Biochemist: The target is a fructose-2,6-bisphosphatase from Alphaproteobacteria, possibly a single domain of it: MADVTIADHASPAARTGIITLARHGEPALSRKVRLNAPEYGAWWARYEVGGLKDGQSPPDGLIQIARDADVIIASTRRRAIETANAVVAGKAYAADEAFIEAPLPPPPWPTWIRMSPKRLGFFARFWWWFFDHHGGQETRAQAEVRADQVADRLIALADQGQDVLVLAHGFFNWMIARSLKRRGLTKLLDQGHGYWSLKRFRRT

The starting binder is a nanobody, numbered sequentially rather than by an antibody scheme: QLQLVESGGGLVQAGGSMRLSCAASRNIINYGMGWHRQAPGKQRELVAKIFFGFTKYADSVKGRFTISRDNTKNTVYLQMNSLKVEDTAVYYCAALDPPNFEYYWGQGTQVTVSS

Predicted structure:
Amino acid sequence: MADVTIADHASPAARTGIITLARHGEPALSRKVRLNAPEYGAWWARYEVGGLKDGQSPPDGLIQIARDADVIIASTRRRAIETANAVVAGKAYAADEAFIEAPLPPPPWPTWIRMSPKRLGFFARFWWWFFDHHGGQETRAQAEVRADQVADRLIALADQGQDVLVLAHGFFNWMIARSLKRRGLTKLLDQGHGYWSLKRFRRT
Amino acid sequence: QLQLVESGGGLVQAGGSMRLSCAASRNIINYGMGWHRQAPGKQRELVAKIFFGFTKYADSVKGRFTISRDNTKNTVYLQMNSLKVEDTAVYYCAALDPPNFEYYWGQGTQVTVSS
Repeated sequence: MADVTIADHASPAARTGIITLARHGEPALSRKVRLNAPEYGAWWARYEVGGLKDGQSPPDGLIQIARDADVIIASTRRRAIETANAVVAGKAYAADEAFIEAPLPPPPWPTWIRMSPKRLGFFARFWWWFFDHHGGQETRAQAEVRADQVADRLIALADQGQDVLVLAHGFFNWMIARSLKRRGLTKLLDQGHGYWSLKRFRRT
Repeated sequence: QLQLVESGGGLVQAGGSMRLSCAASRNIINYGMGWHRQAPGKQRELVAKIFFGFTKYADSVKGRFTISRDNTKNTVYLQMNSLKVEDTAVYYCAALDPPNFEYYWGQGTQVTVSS
């Protein structure tokens, strides 16, 4: 057989792998309620253990990325595991708690303030981030360290030429993406923050 | 993009008072606003922050400094009372854009407290 690996043998470093961060599918828990801050805390606790809404299919592009990936990692949250099971079609993946969502303590507001879980979640995240409102849970600074650590892991895999798919969460994926950008990776794709959305990165 | 310009710094005697201003290039009602400071050879540190009517202060300035905002003027203030020599630093205005969680910084204004 002729030597068909001339590019591997004589070329500079092989191209780096692509890092894909995907948000889980739509959760089952209804957002059609109005809650005060303590009630949001209870609602969020249910959200954190809940799974996906029935009747969803992953986007074809995400399925193809999973098919092509060398390494697939999912958060250990049920909604992320169900996302991975729907996307990977029996292909192996690792569940890793380093990729779980940052905590979301309810904001420290009077009980007469009520709004939808979507709006409360936005403000709870802002309090967590801006006022360091951690409620004894993971702080912003601790989450930034965790994001930096997982970003380094993903870059190491990509630098070895591996395509990596992460199936996890909206805000923590954003924190990972920030860390990747600070490390000089180029954003190839950003589908925003919706369920099933992708962010893709490569070293230039 | 949001631009921030600090003013009001200068030389002041210990025990004195000074007010810093931070003018923003656009409406800041929905931004988290703050003041940070950096003394020579030290890390930049939080002084005070404000979002709507909620505030937080560094322990070292609590009771002496007051952050406030005037949304009609797109301006944030830092009233500094009972100034100490250790308050000497460059003071920076900061703004956090809640949808994007991106920080914007001013160029800073020097505050020097003499004994």

Where does it sit?

Structural biologist: The structures and binding effects are all computed, so they are plausible guesses rather than measurements. The site is mostly helical and aromatic, including the target's F122, F123, F126, W127, W129, F130, F131, F171 and W174, with W109 in a loop. The nanobody meets it through CDR2 and CDR3.

Biochemist: Each candidate is compared with the best design so far, the baseline. What does the nanobody mutation G32I do?

Structural biologist: Predicted binding is much weaker. G32, in CDR1, only grazes the target's F126 and F130, and with isoleucine the nanobody cannot be placed reliably. There may be no room for a side chain here.

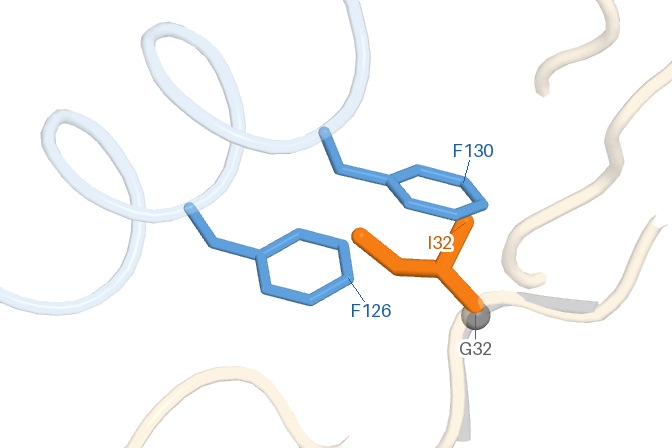
G32I is overlaid on the earlier pose, with the old residue gray, the new one orange and target F126 and F130 blue. These views use one predicted model apiece and draw its polar contacts as dashes; the discussion ignores those that don't recur across predictions.

Biochemist: What about I50W+P98Y+P99F?

Structural biologist: A large predicted loss. The binder's I50 lies at the edge of target F130 and F131. In CDR3, P98 rests against target F122 and F126, and P99 brushes F122. The candidate has no dependable binding geometry. The bulky rings might crowd the site, or losing the prolines might loosen the loop.

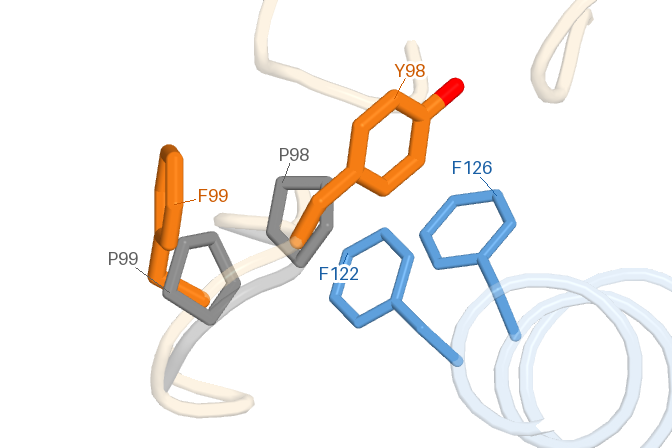
P98Y and P99F are overlaid on the earlier pose beside target F122 and F126.

Biochemist: And G32E+K49M+Y103T?

Structural biologist: It is expected to be a far weaker binder. In the baseline, K49 in CDR2 lies against target F130 and F131 and hydrogen-bonds to the F130 backbone, while Y103 in CDR3 hydrogen-bonds to target R140. Methionine cannot make lysine's bond, threonine is much shorter than tyrosine, and glutamate brings charge beside nonpolar rings. Any of these could matter, but the new placement is too uncertain to tell.

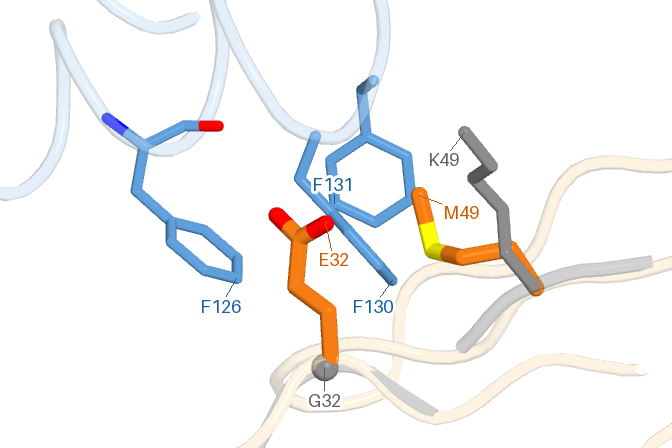
K49M and G32E are overlaid on the earlier pose with target F126, F130 and F131.

Biochemist: How does L96V fare?

Structural biologist: It is predicted to bind more tightly and becomes the baseline. Leucine and valine at this CDR3 position both contact target F126 and F130, so the contacts don't explain the gain. Perhaps the shorter, beta-branched side chain fits more easily beneath the rings or steadies the loop's base.

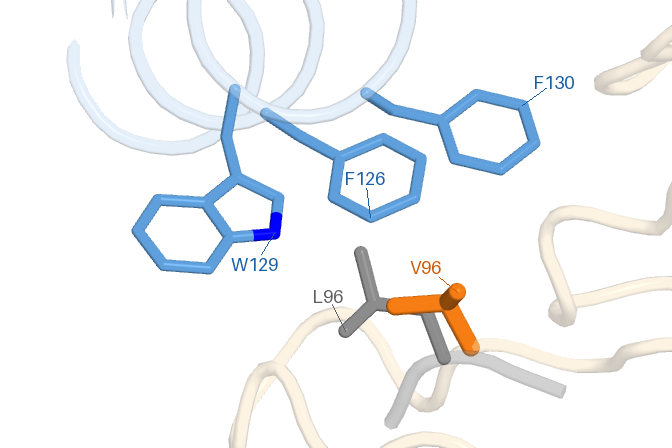
L96V is shown with target F126, W129 and F130.

Biochemist: What happens with F51I+P98N+Y103F?

Structural biologist: Predicted binding is far weaker, with no trustworthy arrangement of the complex. The binder's F51, in CDR2, nestles among target F123, F126, W127, F130 and F131, and isoleucine would offer them less surface. Asparagine also makes position 98 polar, and phenylalanine at 103 lacks the hydroxyl for bonding to target R140. Their effects can't be separated.

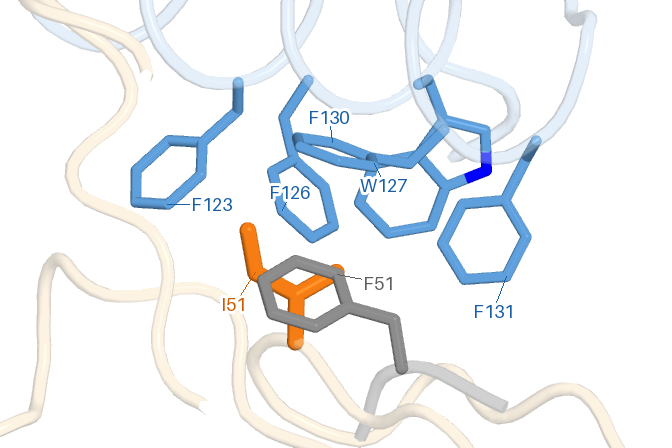
F51I is shown among target F123, F126, W127, F130 and F131.

Biochemist: And V96L+F101Y?

Structural biologist: Predicted binding is about the same, so the baseline stays. Position 96 keeps its partners. F101, in CDR3, contacts target R125, F126, W129, F171 and W174. Tyrosine loses R125 but keeps the aromatic partners and hydrogen-bonds to the F126 backbone, while the binder's Y103 gains a hydrogen bond to target W129. Such bonds may do little more than repay the cost of taking polar groups out of water.

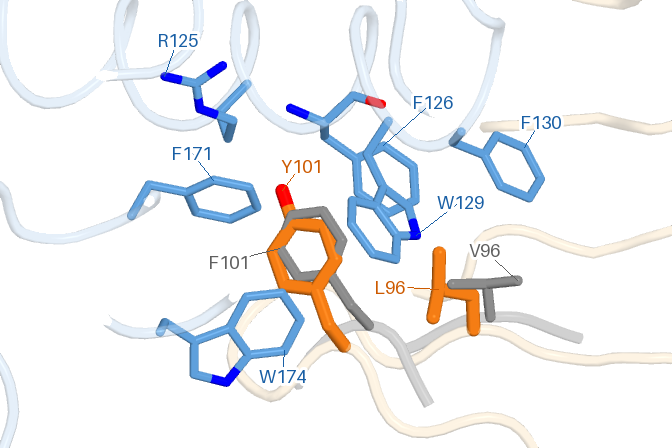
F101Y and V96L appear with target R125, F126, W129, F130, F171 and W174.

Biochemist: What does K49L do?

Structural biologist: It brings a large predicted loss. Leucine still touches target F130 but loses the backbone hydrogen bond and the F131 contact, and the nanobody shifts. Its F51 leaves target F130, its F54 leaves target W109, and its K56 no longer bonds to the target's F131 backbone. New contacts, from binder F52 to target F123 and binder N100 to target H193, don't compensate. I infer that lysine's amino group helps hold CDR2 in register.

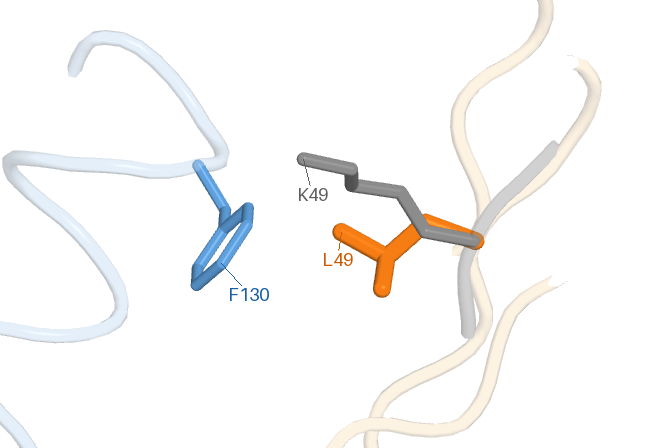
K49L is shown beside target F130, with the old binder overlaid on the new pose.

Biochemist: How about F54Y+K56R?

Structural biologist: There is essentially no predicted change, and neither mutation is kept. Both are in CDR2. Tyrosine retains target W127 and F131 but loses W109, and arginine stays against F131 without lysine's backbone hydrogen bond. Those lost interactions appear dispensable, at least in this pairing.

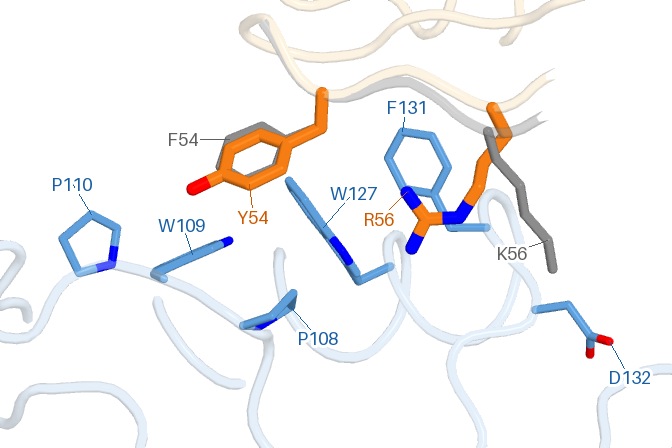
F54Y and K56R appear with target P108, W109, P110, W127, F131 and D132.

Biochemist: And P99A+N100T+F101L?

Structural biologist: This candidate is expected to be a stronger binder, and all three mutations join L96V in the baseline. Before and after, binder positions 99 and 100 only skim target F122 and W174, respectively. L101 gives up target R125 but keeps F126, W129, F171 and W174, and the binder's Y103 now leans against target R140. Leucine seems sufficient for that aromatic patch, though the gain could equally come from its neighbours reshaping the loop.

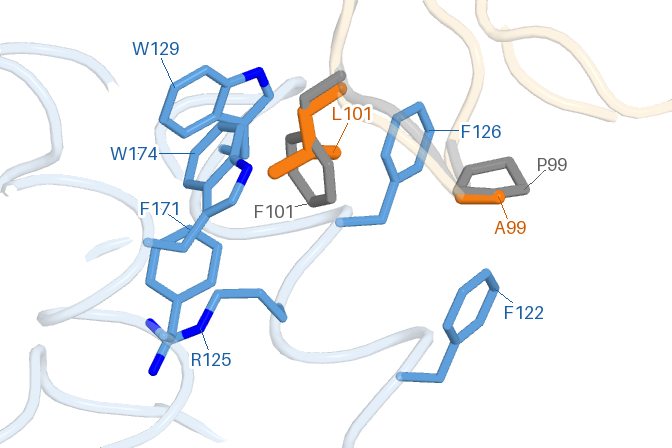
F101L and P99A appear with target F122, R125, F126, W129, F171 and W174.

Biochemist: What comes of K49E+L101M?

Structural biologist: It is predicted to bind much more weakly, and its position on the target is unresolved. Glutamate reverses the charge at 49 and cannot donate lysine's hydrogen bond to the target's F130 backbone. Given K49L, that is the likelier cause, although a flexible methionine at 101 might also fit less well against target F126, W129, F171 and W174.

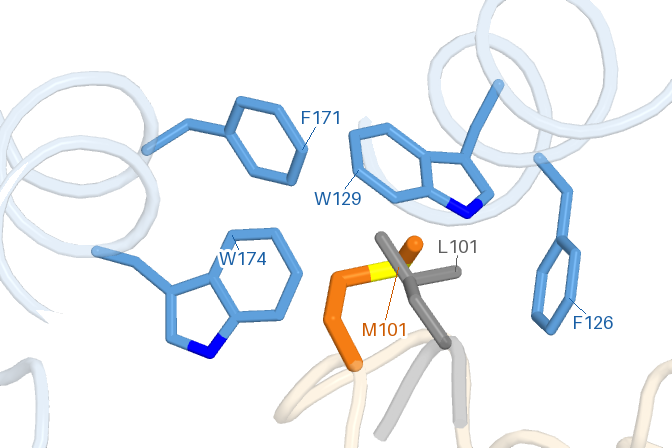
L101M is shown with target F126, W129, F171 and W174.

Biochemist: What about K49D+K56F+V96M?

Structural biologist: Predicted binding is again far weaker, with no reliable placement. Replacing both lysines removes the groups that bond to the target backbone at F130 and F131, and methionine puts a longer chain beside target F126 and F130. The result fits a need for K49 without isolating it.

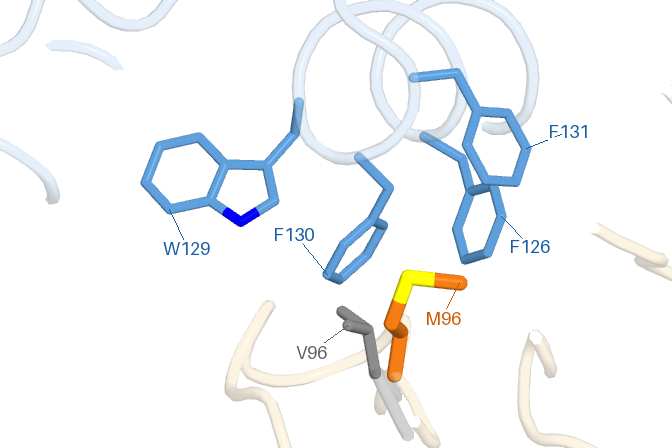
V96M is shown with target F126, W129, F130 and F131.

Biochemist: And V96L+P98A+L101F?

Structural biologist: It is predicted to bind about as well as the baseline, which stands. Positions 96 and 101 keep their partners. A98 holds target F126 but loses F122, and the binder's Y103 no longer nestles against target R140. CDR3 seems to tolerate these nonpolar exchanges.

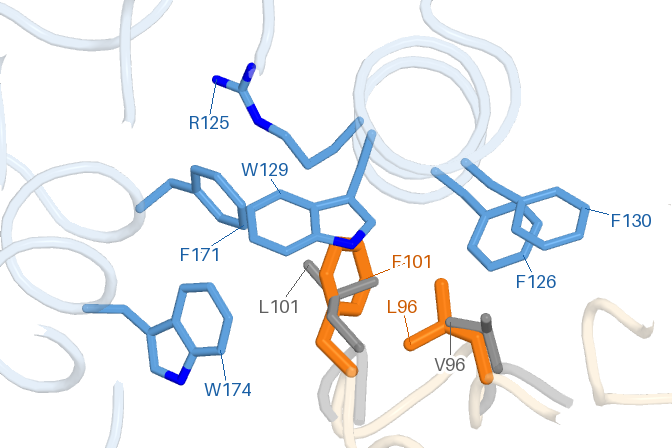
L101F and V96L appear with target R125, F126, W129, F130, F171 and W174.

Biochemist: How does V96L+A99P+L101Y compare?

Structural biologist: Predicted binding is roughly level, so nothing carries forward. L96 meets the same rings as valine, and P99, like alanine, just brushes target F122. Y101 keeps leucine's partners and adds a hydrogen bond to the target's F126 backbone, while binder Y103 loses its close packing with target R140. Again the extra bond comes with no net benefit.

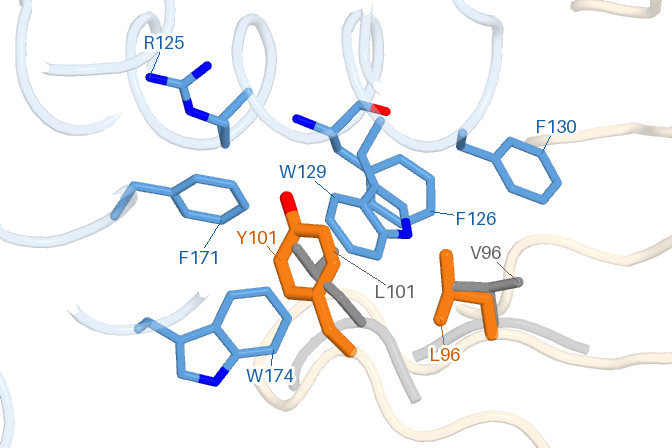
L101Y and V96L appear with target R125, F126, W129, F130, F171 and W174.

Biochemist: What does P98L+Y103S do?

Structural biologist: It gives a predicted gain and becomes the baseline. L98 keeps target F122 and F126 and also reaches F123, which the binder's F51 now relinquishes. S103 makes no lasting contact, so tyrosine's hydrogen bond and packing with target R140 are gone. Leucine's longer reach over the rings is a plausible cause, but neither mutation appears alone.

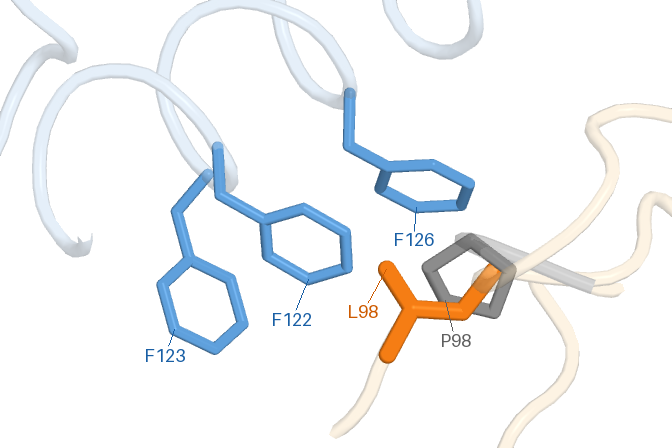
P98L is shown with target F122, F123 and F126.

Biochemist: And F51V?

Structural biologist: That is expected to be a much weaker binder. The baseline's F51 sits against target F126, W127 and F131, and with valine no convincing complex emerges. This single mutation suggests that a small aliphatic side chain cannot fill the ring's space, consistent with the candidate containing F51I.

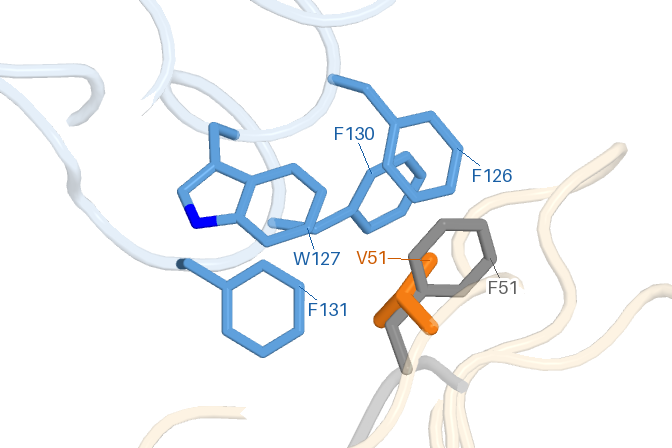
F51V is shown with target F126, W127, F130 and F131.

Biochemist: Which design comes out best?

Structural biologist: The one carrying L96V+P98L+P99A+N100T+F101L+Y103S, which has a confidently modelled interface and is predicted to bind far more tightly than the start: QLQLVESGGGLVQAGGSMRLSCAASRNIINYGMGWHRQAPGKQRELVAKIFFGFTKYADSVKGRFTISRDNTKNTVYLQMNSLKVEDTAVYYCAAVDLATLESYWGQGTQVTVSS

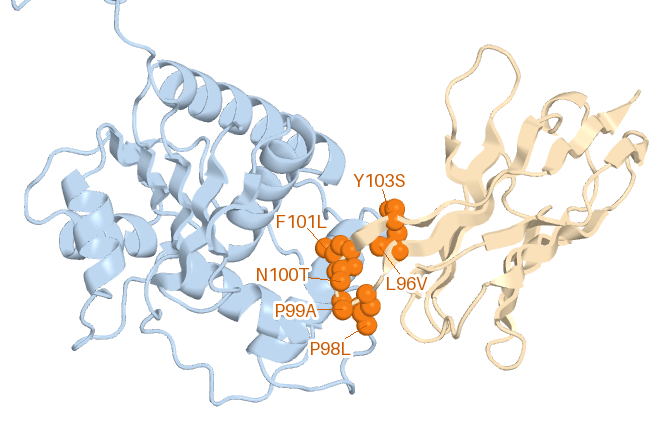
The final complex shows the target in pale blue and the binder in pale orange, with side chains that differ from the start as orange spheres.

Biochemist: So what does this target want from a binder?

Structural biologist: The predictions favor nonpolar cover for its aromatic helices, anchored by CDR2. There they favor lysine at 49, bonding to the target's F130 backbone, and phenylalanine at 51, against target F126, W127 and F131. An aromatic residue at 54 and a long basic one at 56 also cover F131, with some latitude.

In CDR3 they favor aliphatic side chains: V96 on target F130, L98 across F122, F123 and F126, and L101 against F126, W129, F171 and W174. These preferences are softer, since combinations with leucine at 96 and phenylalanine or tyrosine at 101 hold level. Contact with target R140 looks optional.

The predictions argue against replacing K49, shrinking F51 or enlarging G32, and against putting bulky aromatics at 50, 98 and 99 together.